# Side-chain swaps in a minibinder against a Streptomyces EF hand

The target was an EF hand protein from Streptomyces.

Target sequence: MPEKSIIHSKARHYYNVFHRERDGWVSETDVYTWAGRTTREFKLTPGTAPASALQRSLLEYWKRLFVPMDTDGDGVVSRDEFLAGFVSLGDKPDDYARIVTPSAKVFVATADVDGDGELDKSEFKRLFQSSFALSDEDIDVSFADIDTDSSGSISTDELRAAIRVFHSSTDPNDRGHRLLGALRS

Starting binder sequence: QSEELIRLKMKLRKVRAQIKQVRKMKEKADSEKEKKELRAELRDLYHREAILVLEIFNAEAAQ

Computed backbone of the complex, before any changes:
Amino acid sequence: MPEKSIIHSKARHYYNVFHRERDGWVSETDVYTWAGRTTREFKLTPGTAPASALQRSLLEYWKRLFVPMDTDGDGVVSRDEFLAGFVSLGDKPDDYARIVTPSAKVFVATADVDGDGELDKSEFKRLFQSSFALSDEDIDVSFADIDTDSSGSISTDELRAAIRVFHSSTDPNDRGHRLLGALRS
Amino acid sequence: QSEELIRLKMKLRKVRAQIKQVRKMKEKADSEKEKKELRAELRDLYHREAILVLEIFNAEAAQ
């Protein structure tokens, strides 16, 4: 059954924690409010190069990932369209890397304020709680999943790899499936 | 800037009312041609809504 697979569980969870203006669908409005929350969290000045790069990267993510899911063309992505589209893209890791990787680089770099290639749990929490509706427990689960040596820090490369696994992997043994917290049915 | 925010929020209310109206028209539409036209109109309205939401967020951040 499709709902027993890890990719289906991730699709449902992602939809549930994605900030939405309206129940039932995701829209371009939600992408701009996402960019705005993150810009505010990291004290970027609107209109400057860092704020513009972040906004543009999230719009590219919307255009490349979400817009193709809008099968009837009305400008929004329903829950059912998202679930079907996310599952479909998870079987195409090279296409998914093309769709997500450029945006993930900018997104992760936003949290790496001092540019050292490392995020502690606090920086990770700021990035992910400003982006998604995640509890402190969700953050604990996610960070532990990525921080395999329990160092209390993750590299920006490790975070980008977890983002890729979350979006594309169907192998339950990969690390990154709990990027947005525990998967719930 | 209270005056800019008021103006933007009024525009957003108008666009959201138009979205609600067009969604109701789409629910009642009988033909695929009419539904397709209404979907295109919704797509434009949702984009306009998104731009206004961004402008409001930026104006609030500047205060």

All structures and effects described here came from computational prediction, and none was measured.

## 1. Positions 54 and 57

Swapping L to I at position 54 and F to L at position 57 was predicted to cost affinity. The binder's I54 still rested against target Y32 but exchanged Q55 for T33. Binder F57 had covered G36 and R40 on a target helix, whereas the smaller leucine only grazed R40. Either swap could have been responsible, and the starting sequence remained the working design.

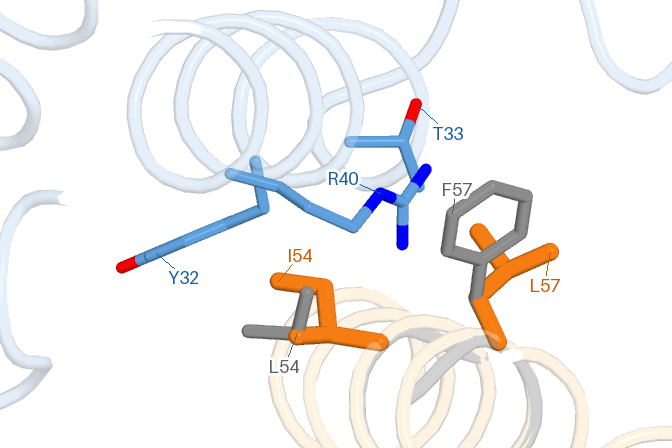
L to I at position 54 and F to L at position 57 near target Y32, T33 and R40, with old side chains gray, new ones orange and target residues blue. Only one of the repeated predictions is pictured each time, with dashes for its possible hydrogen bonds; only those that persist from model to model count as bonds in the text.

## 2. Positions 39, 46 and 61

For predicted binding, combining R to K at position 39, Y to H at position 46 and A to W at position 61 was beneficial. Binder K39 formed a salt bridge with target D72 and hydrogen-bonded to its backbone, while H46 kept target V76 and traded G75 for W25. Alanine had scarcely reached target P46, but tryptophan lay along L44, T45 and P46. The added coverage plausibly helped, although no swap was isolated. This mutant became the working design.

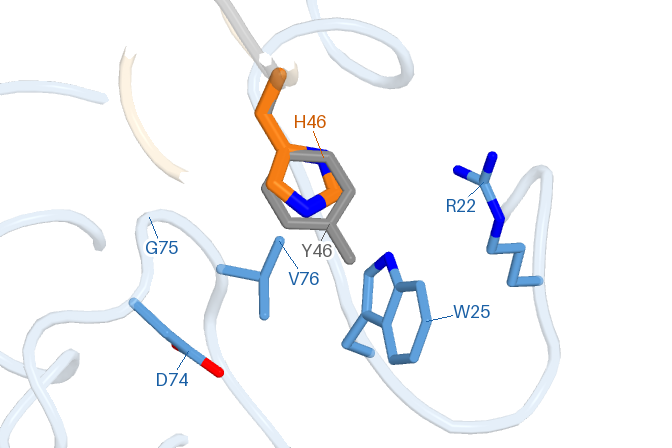
Y to H at position 46, with target R22, W25, D74, G75 and V76.

## 3. Positions 55, 58 and 61

The swaps E to Q at position 55, N to D at position 58 and W to Y at position 61 reduced modelled affinity and were dropped. Position 55 had no stable target contact in either form, and position 58 only brushed target P46 throughout. Tyrosine gained a hydrogen bond to target T45 but lost L44. Reduced loop coverage was one possible cause, and the shifted charges another.

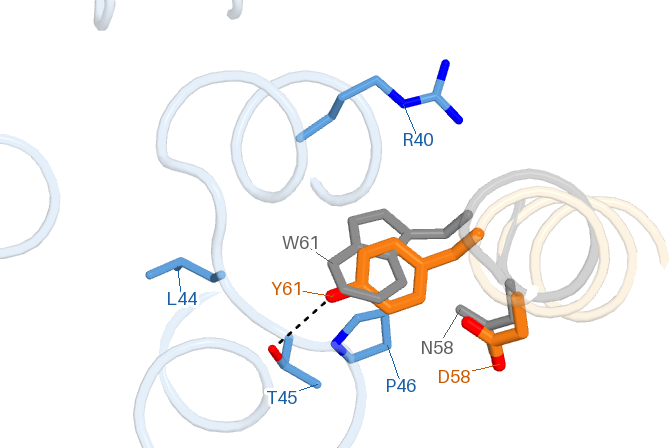
W to Y at position 61 and N to D at position 58, with target R40, L44, T45 and P46.

## 4. Position 49

With E to K at position 49, the computed interaction was undermined. Glutamate had formed a salt bridge with target R22 and a hydrogen bond with T29. Lysine paired with target E21 instead and touched T29 without that bond, while binder H46 lost target W25. The new ion pair apparently could not replace the old arrangement, and E49 stayed.

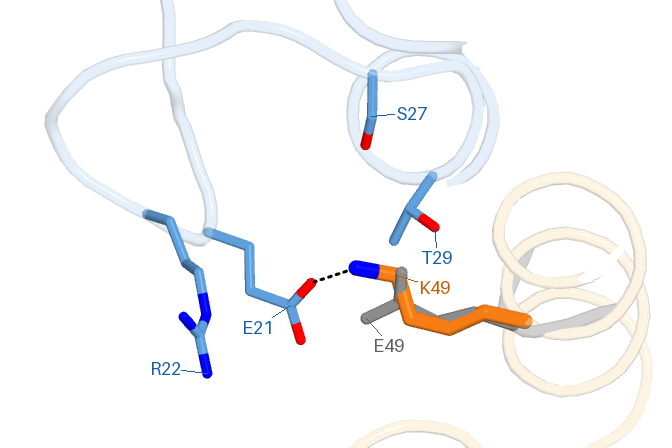
E to K at position 49, with target E21, R22, S27 and T29.

## 5. Position 18

Swapping Q to K at position 18 likely left complex formation unaffected, according to the prediction. Neither side chain made lasting contact with the target from this site on the binder's first helix, so the added charge had no evident partner. The swap was not kept.

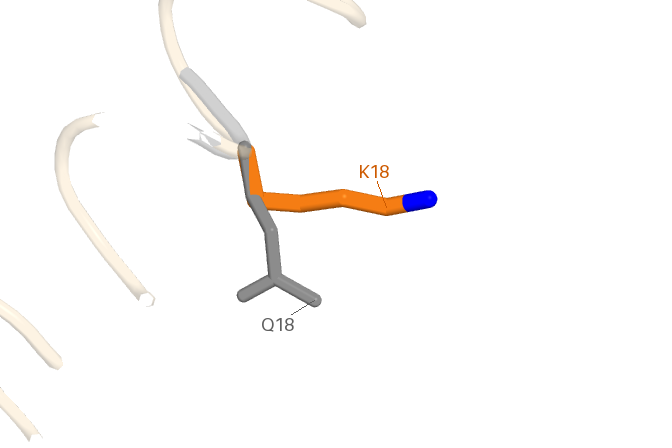
Q to K at position 18, with no target residue near enough to be drawn.

## 6. Positions 49 and 57

The prediction for E to R at position 49 with F to W at position 57 read as a loss in affinity. Arginine formed salt bridges with target E21 and D23 and hydrogen bonds with S27 and T29, but gave up R22. Tryptophan added target R37 to the surface that phenylalanine had covered. Richer contacts thus brought no benefit, and both swaps were discarded. As with lysine, the result suggested that position 49 needed an acid opposite target R22, though tryptophan may have contributed.

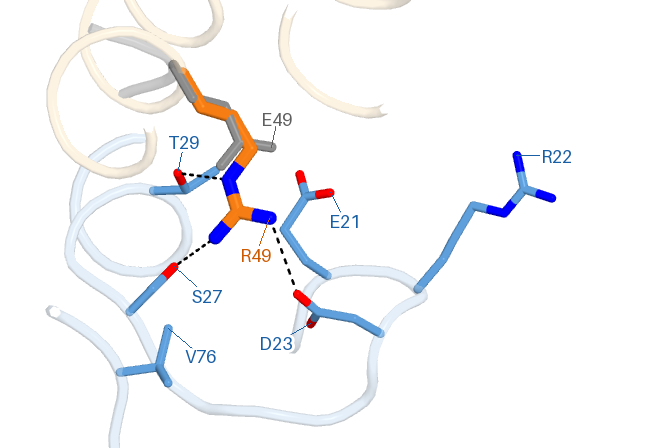
E to R at position 49, with target E21, R22, D23, S27 and T29.

## 7. Positions 23, 47 and 54

For modelled binding, the mutant with R to Q at position 23, H to Q at position 47 and L to V at position 54 was strongly detrimental. Binder Q23 lost arginine's salt bridge to target D74 and most of its contact with W25. Binder Q47 lost the hydrogen bond to target E28, and the short valine kept target Y32 but no longer reached Q55. These losses may have added up, and none of the swaps was retained.

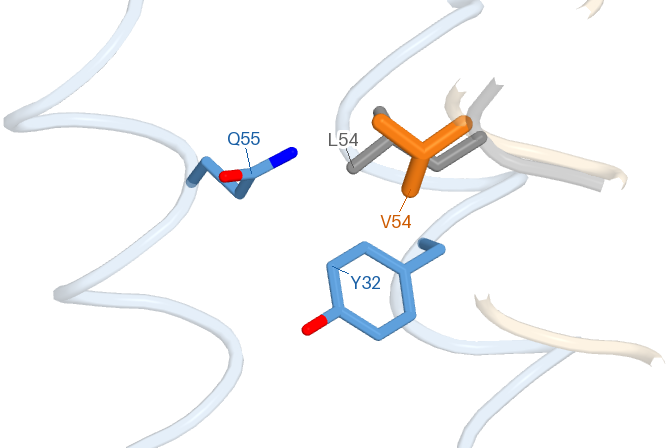
L to V at position 54, with target Y32 and Q55.

## 8. Position 50

The swap of A to W at position 50 sharply reduced predicted affinity. Alanine had nestled against target E28, T29 and Y32, with a backbone hydrogen bond to T29. The mutant could not be placed reliably on the target, so its contacts were unknown. Most likely the bulky indole did not fit where the helices approached so closely, and A50 stayed.

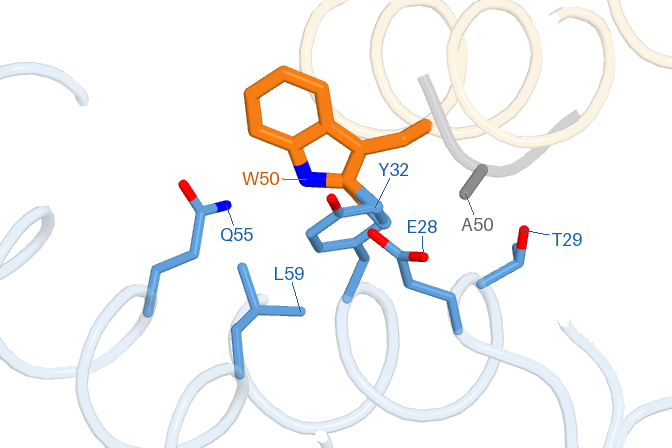
A to W at position 50, with target E28, T29, Y32, Q55 and L59.

## 9. Positions 16, 42 and 60

Owing to R to E at position 16, L to E at position 42 and E to Y at position 60, the computed interaction was severely undermined. Binder R16 had paired with target E21, L42 had leaned on target D74, and E60 had just skimmed target R40. No trustworthy bound arrangement emerged for the mutant, which was discarded. Repulsion between the new glutamates and the target's acidic loops was a reasonable but unconfirmed explanation.

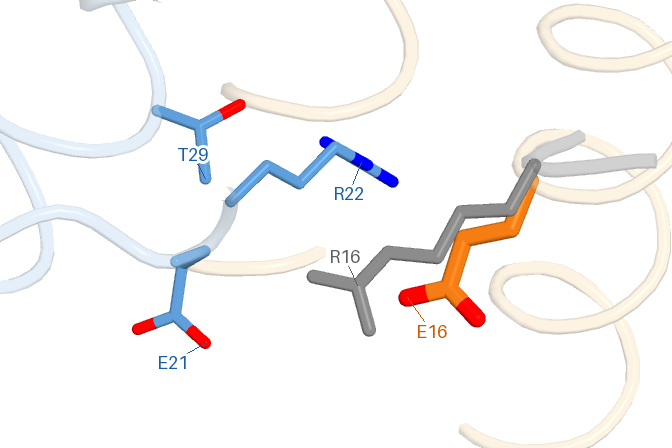
R to E at position 16, with target E21, R22 and T29.

## 10. Positions 39 and 61

Swapping K to H at position 39 and W to M at position 61 was expected to leave complex formation about the same. Histidine lost the salt bridge to target D72 but kept the hydrogen bond to its backbone. Methionine retained target P46 and exchanged L44 and T45 for R40, suggesting that a flexible nonpolar chain could stand in for the ring. The working design was unchanged.

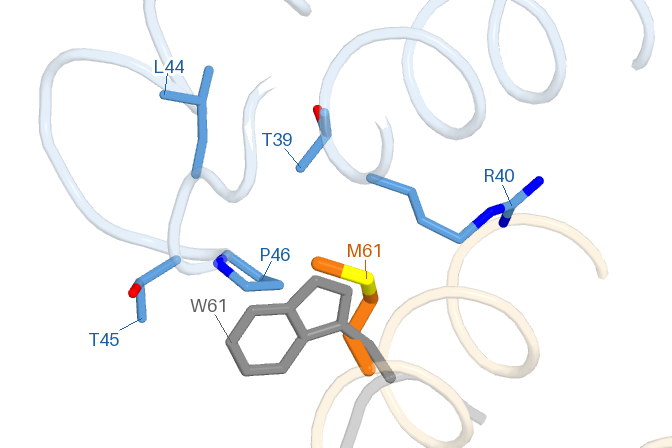
W to M at position 61, with target R40, L44, T45 and P46.

## 11. Position 43

On the computed evidence, R to A at position 43 probably made no real difference. Arginine had run along target G73, D74 and G75, hydrogen-bonding to the G73 backbone. Alanine left only a main-chain hydrogen bond with target D74. The long side chain therefore seemed dispensable despite its contacts, although the working design kept it.

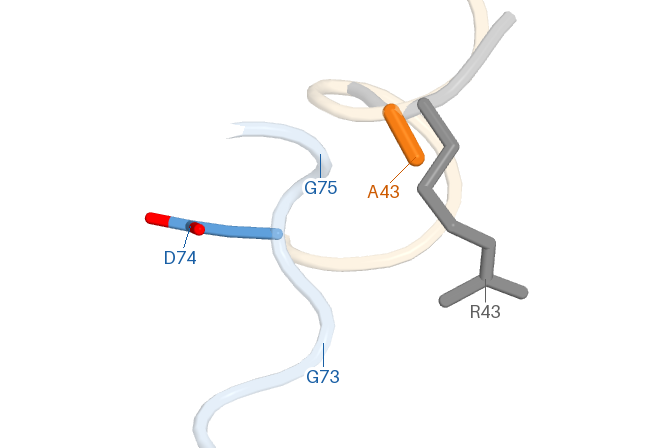
R to A at position 43, with target G73, D74 and G75.

## 12. Position 54

For predicted binding, L to N at position 54 was beneficial. Leucine had simply touched target Y32 and Q55, whereas the similarly sized asparagine preserved the Y32 contact and hydrogen-bonded to Q55. An amide seemed the better partner for this polar neighbour, which isoleucine and valine had both failed to reach. The swap entered the working design.

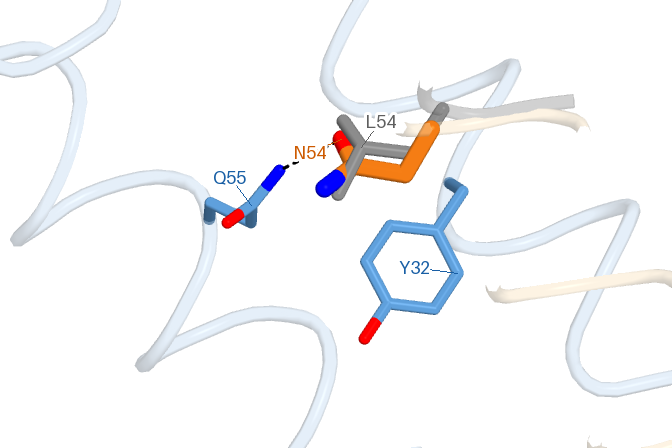
L to N at position 54, with target Y32 and Q55.

## 13. Positions 50 and 51

The swaps A to T at position 50 and I to A at position 51 greatly reduced modelled affinity and were rejected. Threonine hydrogen-bonded to target T29 but lost alanine's contact with E28, and binder H47 also lost its hydrogen bond to that glutamate. Position 51 gave up a faint contact with target Y32. Together with the tryptophan mutant, this suggested little spare room at position 50, although the two swaps were not separated.

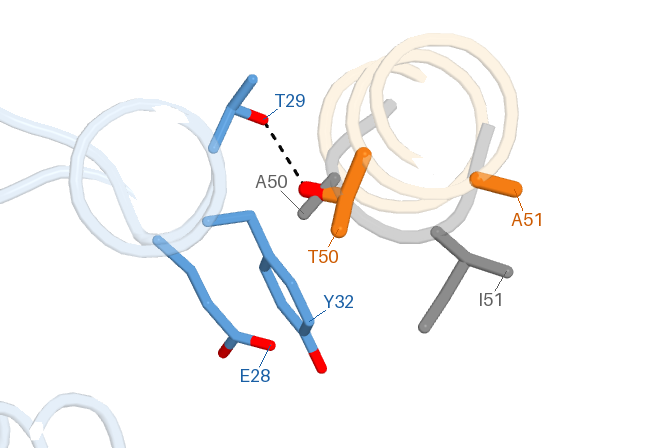
A to T at position 50 and I to A at position 51, with target E28, T29 and Y32.

## 14. Positions 51 and 57

Swapping I to L at position 51 and F to Q at position 57 was predicted to favor complex formation. Leucine settled against target Y32, which isoleucine had hardly reached. Glutamine gave up phenylalanine's contacts with target G36, R40 and P46 but hydrogen-bonded to the Y32 backbone, and binder N58 came to rest on target P46. Closer engagement of Y32 through either swap may have explained the gain. Both were carried forward.

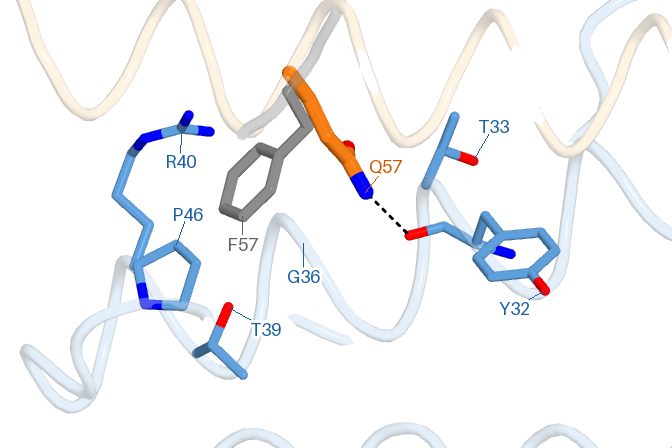
F to Q at position 57, with target Y32, T33, G36, R40 and P46.

## 15. Position 39

With K to R at position 39, the computed interaction was essentially undisturbed. The restored arginine touched target D72 and D74 but lacked lysine's salt bridge and hydrogen bond to D72. This hinted that the second mutant had owed its gain more to positions 46 or 61. K39 was retained.

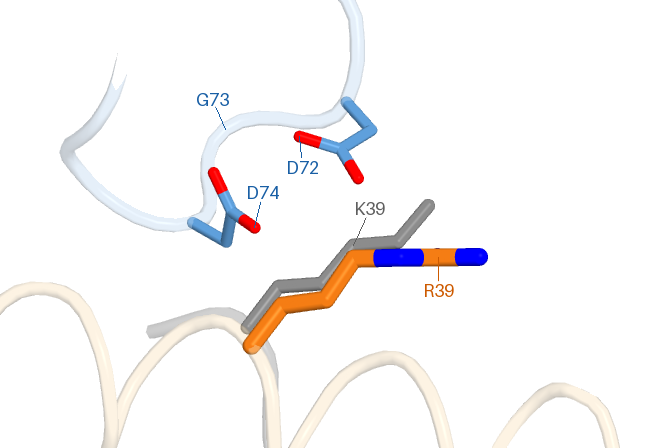
K to R at position 39, with target D72, G73 and D74.

## The final design and the target's preferences

The fourteenth mutant was the best design overall. It carried K39, H46, L51, N54, Q57 and W61, had a confidently modelled interface, and was predicted to bind far better than the starting design.

Final binder sequence: QSEELIRLKMKLRKVRAQIKQVRKMKEKADSEKEKKELKAELRDLHHREALLVNEIQNAEWAQ

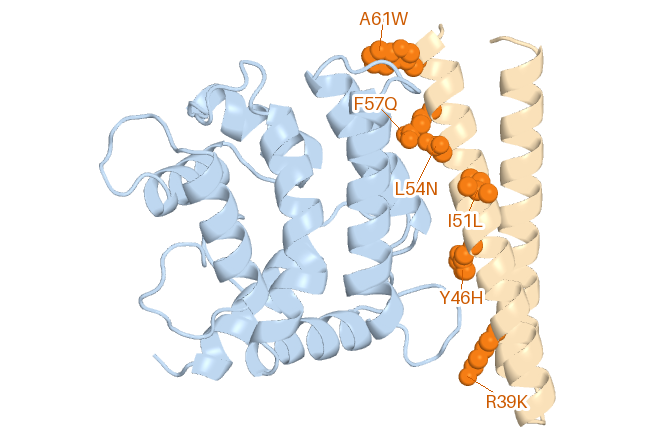
The final complex, with the target pale blue, the binder pale orange and side chains that differ from the start shown as orange spheres.

The predictions favored a close fit between the binder's second helix and target E28, T29 and Y32. That meant a small alanine at position 50, an acid at 49 facing target R22, and asparagine at 54 to hydrogen-bond with target Q55. Leucine at 51 and glutamine at 57 were favored as a pair around target Y32. Combined swaps gave less direct support to histidines at 46 and 47 and to a large nonpolar side chain at 61 against target P46. They also supported keeping binder R16 and R23 opposite the acidic target residues E21 and D74.

Positions 18, 39 and 43 tolerated the swaps tried. The predictions disfavored bulk at position 50 and positive charge at 49 and, less certainly, β-branched residues at 54 and acids at 16 and 42.